Biochemist: The target is the uncharacterized protein Rv2302 from Mycobacterium tuberculosis.

Target sequence: MHAKVGDYLVVKGTTTERHDQHAEIIEVRSADGSPPYVVRWLVNGHETTVYPGSDAVVVTATEHAEAEKRAAARAGHAAT

Starting minibinder: SREDIIDALFSDLMDFIERMEKASLATPEIRDILKDFRRAAKKWYADAYKPAYAEEFDPEFFDITINNGRNIWRFFAREIAKAAQ

Modelled complex:
Amino acid sequence: MHAKVGDYLVVKGTTTERHDQHAEIIEVRSADGSPPYVVRWLVNGHETTVYPGSDAVVVTATEHAEAEKRAAARAGHAAT
Amino acid sequence: SREDIIDALFSDLMDFIERMEKASLATPEIRDILKDFRRAAKKWYADAYKPAYAEEFDPEFFDITINNGRNIWRFFAREIAKAAQ
């Protein structure tokens, strides 16, 4: 797993009823982008050090922005 | 309680670290890994109480927090194994 500052970590929920949790990667200590990462969780703004496992994926800021736009569009259509 | 789960995992992490420190694997590289492991476990413990103490509890975030503690264990166990080869 490789990441850079500004990428996002998406940690998958354990069930269909649990939402994925998103965090912005704010610090990468390794030269090769390997874990751990310091992240800021979007849900609460807390900054923690994360050692991601198979439950997490790294996405670029661009990919995250596009995915959030698609999710917002789906939520808007479902609400109407 | 959530505090009990956090405390139990931290205790298990620290017990494992102590056992590895007492084992005959005491190369300088492994000692450095164990120092980093202990630091990561203590940081995780301090951070884990933030979600459990928060005014608005989020069970999905609690599950992620607990799983991050388990992932610290997996990560450093792998690092120790690599260094022992």
């Amino acid at each position: 797993m490789h990441a850079k500052v500004g990428d996002y970590l998406v940690v998958k929920g354990t069930t269909t009823e649990r939402h994925d949790q998103h965090a912005e990667i704010i610090e990468v200590r390794s030269a090769d982008g390997s874990p751990p990462y310091v992240v800021r969780w979007l849900v609460n703004g807390h900054e923690t050090t994360v050692y991601p496992g198979s439950d997490a994926v790294v996405v670029t800021a661009t990919e995250h922005a596009e995915a959030e736009k698609r999710a917002a569009a789906r939520a808007g259509h479902a609400a109407t | 309680s959530r505090e009990d789960i956090i405390d139990a995992l931290f205790s298990d992490l620290m017990d494992f670290i102590e056992r590895m420190e007492k084992a005959s694997l005491a190369t300088p590289e492994i000692r450095d890994i164990l120092k980093d492991f202990r630091r990561a476990a203590k940081k995780w413990y301090a951070d884990a109480y933030k979600p459990a103490y928060a005014e608005e509890f989020d069970p999905e975030f609690f599950d992620i927090t607990i799983n991050n503690g388990r992932n610290i264990w997996r990560f450093f166990a792998r690092e120790i194994a690599k260094a022992a080869q």

All structures and outcomes here are computed predictions, untested by experiment.

The first variant makes A40E and F61I, where binder Ala40 rests on target Tyr51 and binder Phe61 on target Trp41. Is it predicted to be a weaker binder?

Structural biologist: Not weaker, just about equivalent in the predictions, so the starting design stays. Binder Glu40 forms a salt bridge with target Arg29 and a hydrogen bond with Tyr51, but binder Lys43 now also sits near that arginine, a possible repulsion. Binder Ile61 meets target Gln21 and Val43 instead of Trp41.

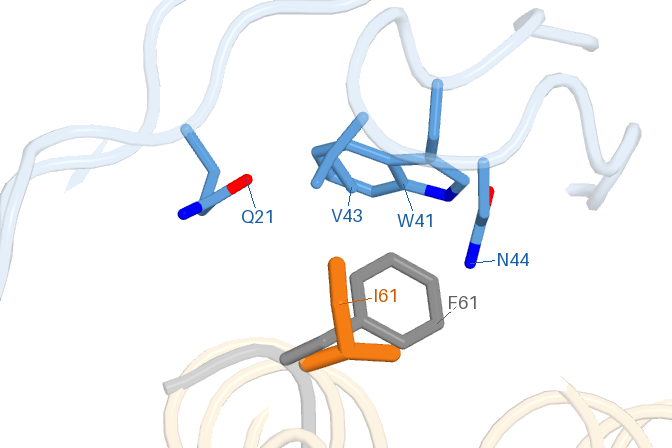
F61I, with the old side chain gray, the new one orange, and target Gln21, Trp41, Val43 and Asn44 blue. Here and below, any dashes link polar atoms that lie close in one sampled model; only those that persist from model to model count as bonds in the text.

Biochemist: Now take A40E with E60D. Binder Glu60 lies against target Arg18 and His19, hydrogen bonding to Gln21 and the His19 backbone. Is this likely to gain or lose affinity?

Structural biologist: It is predicted to gain affinity, and both edits carry forward. Binder Glu40 makes the same new contacts, while the shorter Asp60 keeps the backbone bond and adds a salt bridge to target Arg18 and a hydrogen bond to His19. Better charge pairing may explain it, though neither edit is tested alone.

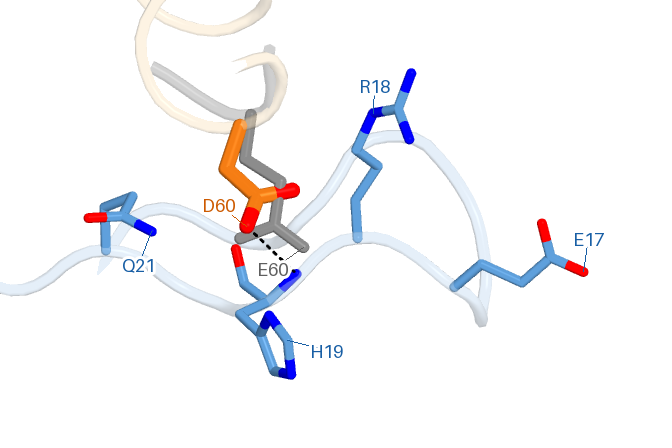
E60D beside target Glu17, Arg18, His19 and Gln21.

Biochemist: Binder Lys43 sits near target Arg29 and hydrogen bonds to Thr49, while binder Asp58 grazes target Val43. What would you expect K43T and D58H to do to binding strength?

Structural biologist: Probably nothing, so neither is kept. Binder Thr43 has no lasting contact, and binder His58 only brushes target Glu17. Relief from repulsion may be offset by the lost hydrogen bond.

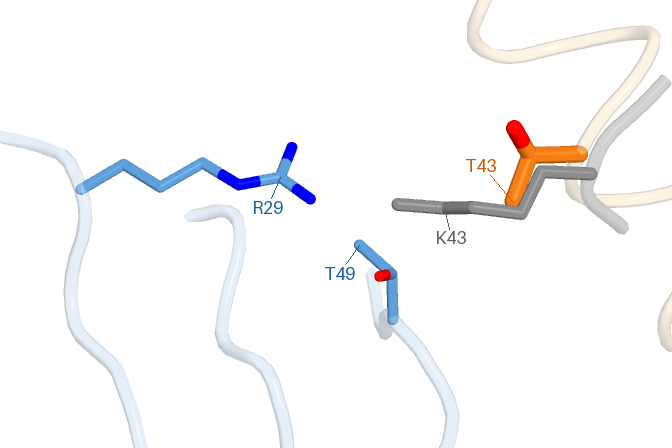
K43T with target Arg29 and Thr49.

Biochemist: A23S and T27N change binder loop residues that make no regular contact with the target. Do they reduce the predicted hold?

Structural biologist: No, the predicted hold is essentially unaffected, and both are dropped. The new side chains also stay off the target, which probably explains it.

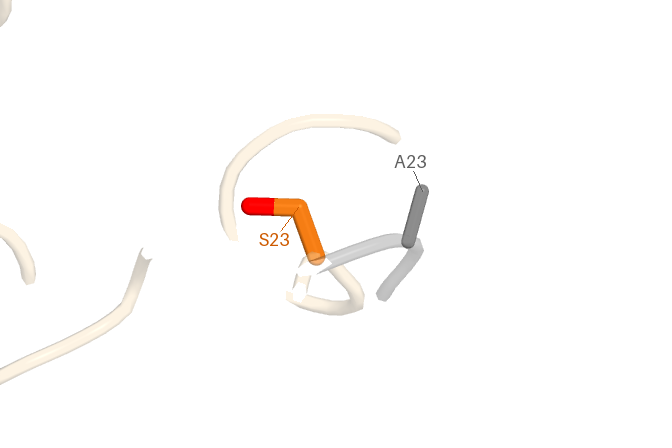
A23S, with no target residue close enough to draw.

Biochemist: D58N alters the binder aspartate skimming target Val43, and I72M an isoleucine touching target Tyr51. How does this variant stack up against the best design so far?

Structural biologist: Slightly ahead on predicted binding, so both edits stay. The new residues keep the same partners, and binder Phe75 gains contact with target Pro36. Flexible methionine might let neighbouring side chains settle better, but its share is not isolated.

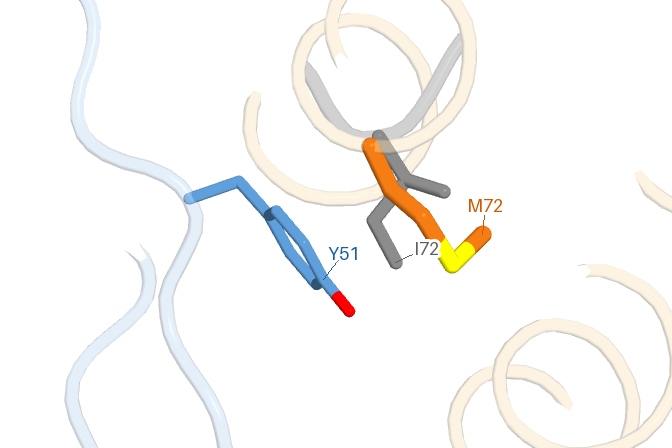
I72M beside target Tyr51.

Biochemist: Binder Phe61 leans on target Trp41, and binder Met72 on target Tyr51. Hypothetically, would F61K with M72Y make binding worse or better?

Structural biologist: Far worse, by prediction, and the pair is discarded. No reliable bound arrangement emerges, so I cannot describe new contacts. A charge in a hydrophobic spot or a bulky ring crowding target Tyr51 could be responsible.

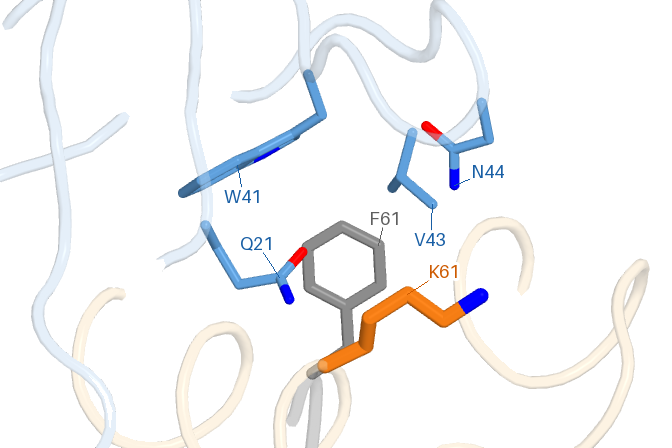
F61K with target Gln21, Trp41, Val43 and Asn44.

Biochemist: Binder Ala52 just reaches target His46, and binder Phe76 lies against target Tyr51. Would A52L and F76Y be expected to make a weaker binder?

Structural biologist: Not weaker, just comparable as modelled, so neither is adopted. Binder Leu52 finds no steady partner, while binder Tyr76 still meets target Tyr51, suggesting that either aromatic ring serves.

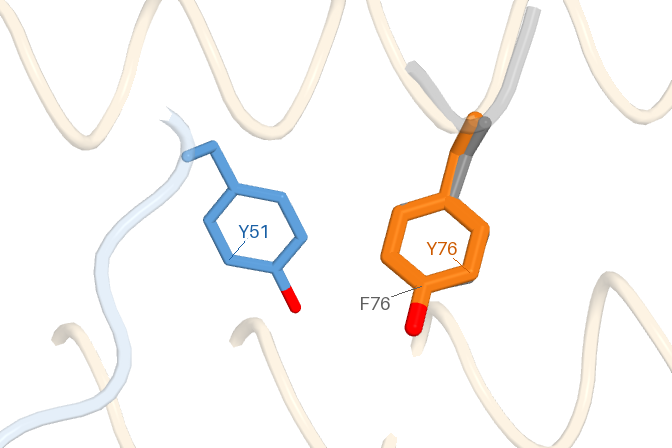
F76Y next to target Tyr51.

Biochemist: Assess whether N58D with F61I is likely to gain or lose affinity. Binder Asn58 brushes target Val43, and binder Phe61 contacts target Trp41.

Structural biologist: Likely neither; predicted affinity holds, and the best design so far stands. Binder Asp58 hydrogen bonds to target Gln21, which binder Ile61 also touches. Position 61 seems to tolerate a smaller hydrophobic side chain.

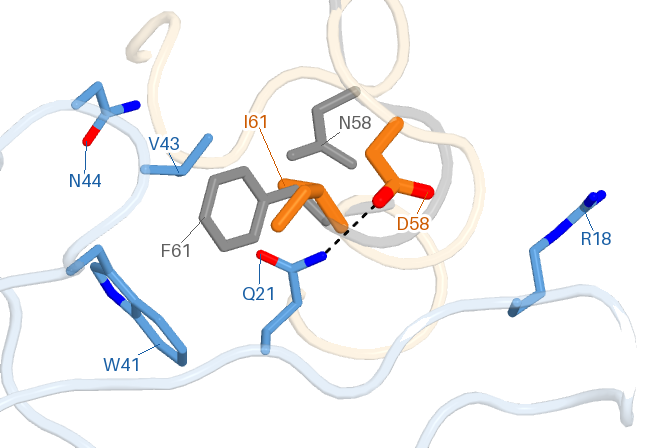
F61I and N58D with target Arg18, Gln21, Trp41, Val43 and Asn44.

Biochemist: Binder Met72 and Phe76 both press against target Tyr51. What would you expect M72I and F76M to do to binding, if anything?

Structural biologist: I would expect them to weaken it greatly, so both are rejected. Binder Ile72 still reaches target Tyr51, but binder Met76 does not. Since isoleucine at 72 appears in a design only slightly behind, losing the ring at 76 is the likelier cause.

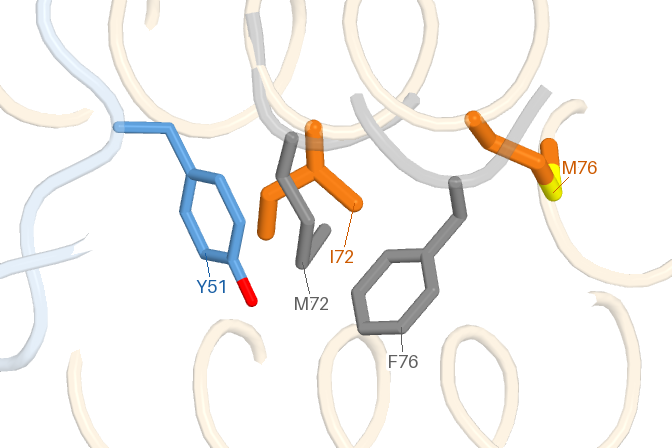
M72I and F76M around target Tyr51.

Biochemist: Neither binder Ala23, in a loop, nor binder Pro51, in the second helix, steadily touches the target. Do A23S and P51V reduce the modelled hold?

Structural biologist: No, the modelled hold becomes firmer, making this the best design so far. Neither new residue engages the target. Binder Lys50 gains contact with target His46 while binder Glu40 loses its salt bridge, so the contacts give no clear explanation. Replacing proline may steady the helix.

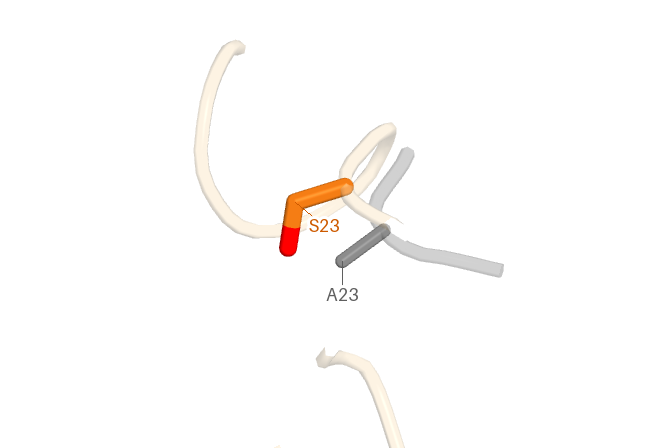
A23S in its loop, with no target residue near enough to show.

Biochemist: Binder Asn58 lightly touches target Val43, and binder Phe75 rests against target Pro36 and Tyr51. How does N58F with F75V compare with the best design so far?

Structural biologist: Far behind on predicted binding, so it is set aside. Binder Phe58 contacts target Gln21 and Val43, but binder Val75 reaches only target Tyr51, and binder Asp60 loses its salt bridge and backbone bond. Valine may be too small, or the new ring may disturb Asp60.

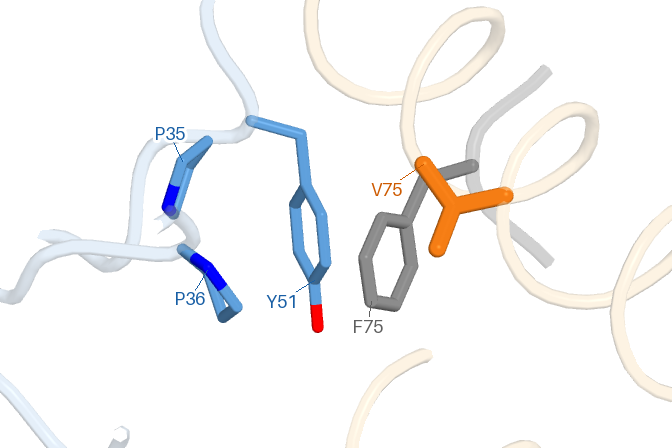
F75V with target Pro35, Pro36 and Tyr51.

Biochemist: Binder Lys50 lies against target His46, and binder Pro59 against target Arg18. Hypothetically, would K50E and P59A make binding worse or better?

Structural biologist: Worse, the predictions say, so neither stays. Binder Glu50 scarcely reaches target His46. The binder's Ala59 backbone hydrogen bonds to target Arg18, but binder Asp60 loses target His19, and binder Asp63 its bond to target Thr14. Proline may help position the start of the third helix, though either edit could be responsible.

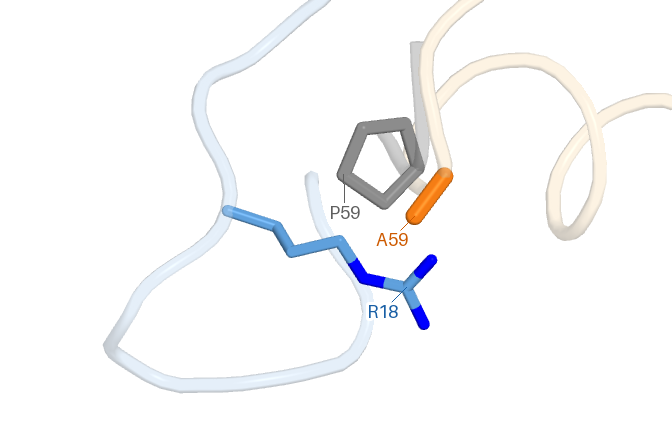
P59A beside target Arg18.

Biochemist: Binder Pro59 touches target Arg18, while binder Asp60 pairs with that arginine and bonds to the target's His19 backbone. Do P59E and D60R make a weaker binder in the predictions?

Structural biologist: Yes, a weaker one is predicted, and both are dropped. Binder Glu59 has no stable contact. Binder Arg60 bonds to the backbone of target Val11, Lys12 and His19, but puts positive charge beside Arg18, which also loses its salt bridge with binder Asp63. That probably outweighs the new bonds.

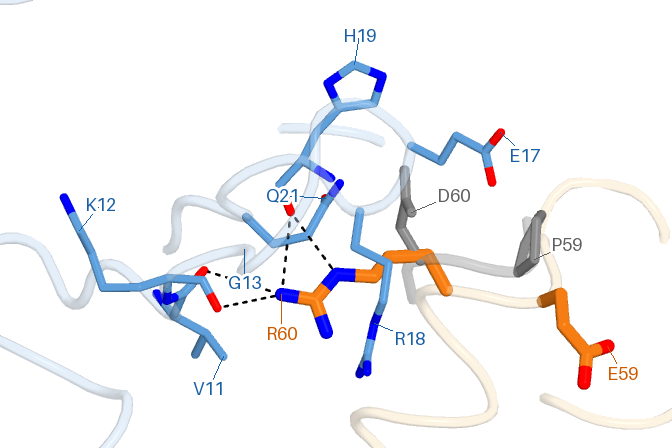
D60R and P59E with target Val11, Lys12, Arg18, His19 and their neighbours.

Biochemist: Binder Asn71 and Phe76 both contact target Tyr51, the asparagine also bonding to its backbone. Is N71S with F76A likely to gain or lose affinity?

Structural biologist: It is predicted to lose a great deal, and is not kept. Binder Ser71 preserves the asparagine's contacts, whereas binder Ala76 falls short of the target. That again suggests the ring at 76 matters.

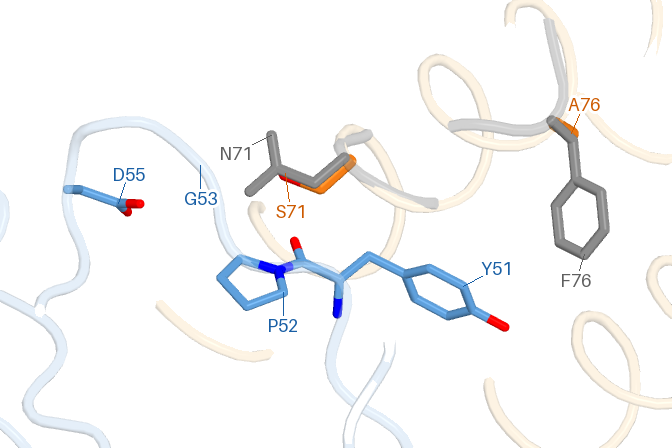
N71S and F76A with target Tyr51, Pro52, Gly53 and Asp55.

Biochemist: D60K replaces the binder aspartate paired with target Arg18. N68T replaces an asparagine that touches target Val50 and bonds to the backbone of Thr49 and Tyr51. Do they reduce the expected hold?

Structural biologist: Yes, the expected hold is sharply reduced, so both are rejected. Binder Lys60 leaves target Arg18 for the Lys12 backbone and nearby residues. Binder Thr68 still touches target Val50 but loses the backbone bonds, probably being too short. Either loss could matter.

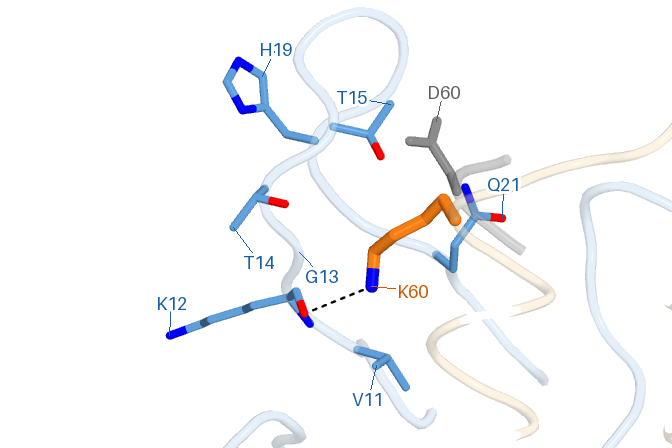
D60K with target Lys12, Gly13, Thr15, Gln21 and their neighbours.

Biochemist: Binder Ile5 has no lasting target contact, and binder Phe61 now meets target Trp41, Val43 and Asn44. How does I5E with F61I stack up against the best design so far?

Structural biologist: Roughly level on predicted binding, so nothing changes. Binder Glu5 stays off the target, and binder Ile61 contacts target Gln21, Trp41 and Val43, apparently an adequate substitute. Binder Asp60 loses its salt bridge here, so that contact alone seems not to decide the outcome.

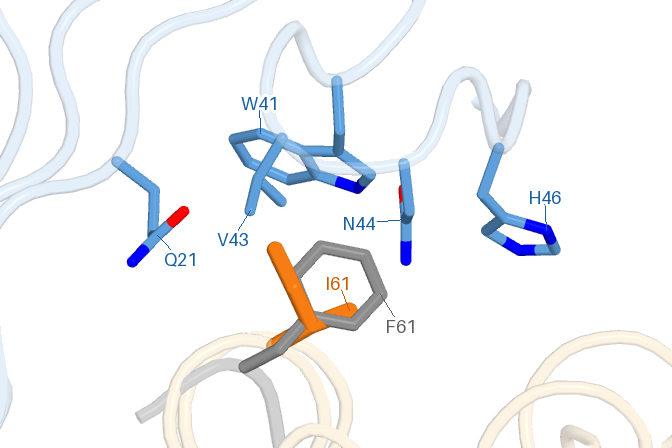
F61I with target Gln21, Trp41, Val43, Asn44 and His46.

Biochemist: Which design is best overall?

Structural biologist: The one carrying A23S, A40E, P51V, D58N, E60D and I72M. It ranks far above the start in the predictions, with a confidently modelled interface.

Its sequence: SREDIIDALFSDLMDFIERMEKSSLATPEIRDILKDFRREAKKWYADAYKVAYAEEFNPDFFDITINNGRNMWRFFAREIAKAAQ

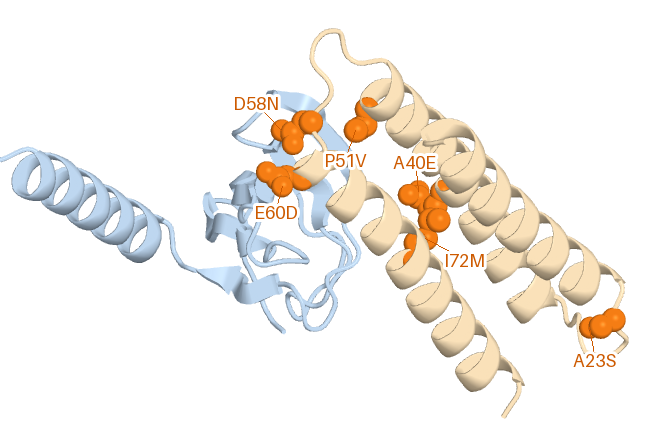
The whole final complex, with the target pale blue, the binder pale orange and side chains that differ from the start as orange spheres.

Biochemist: What does this target want from a binder?

Structural biologist: The predictions favor an interface carried mainly by the binder's third helix. At one end, binder Met72, Phe75 and an aromatic residue at 76 gather around target Tyr51, with binder Glu40 adding a hydrogen bond from the second helix. In the middle, binder Asn68 and Asn71 bond to the target's backbone, while binder Ile64 and a hydrophobic residue at 61, phenylalanine or isoleucine, cover the patch around target Trp41. At the other end, binder Pro59, Asp60 and Asp63 meet target Arg18.

Because the edits come in pairs, individual causes remain inferences. Still, the predictions argue against positive charge at binder positions 60 and 61, shortening the side chain at 68, and giving up the rings at 75 and 76.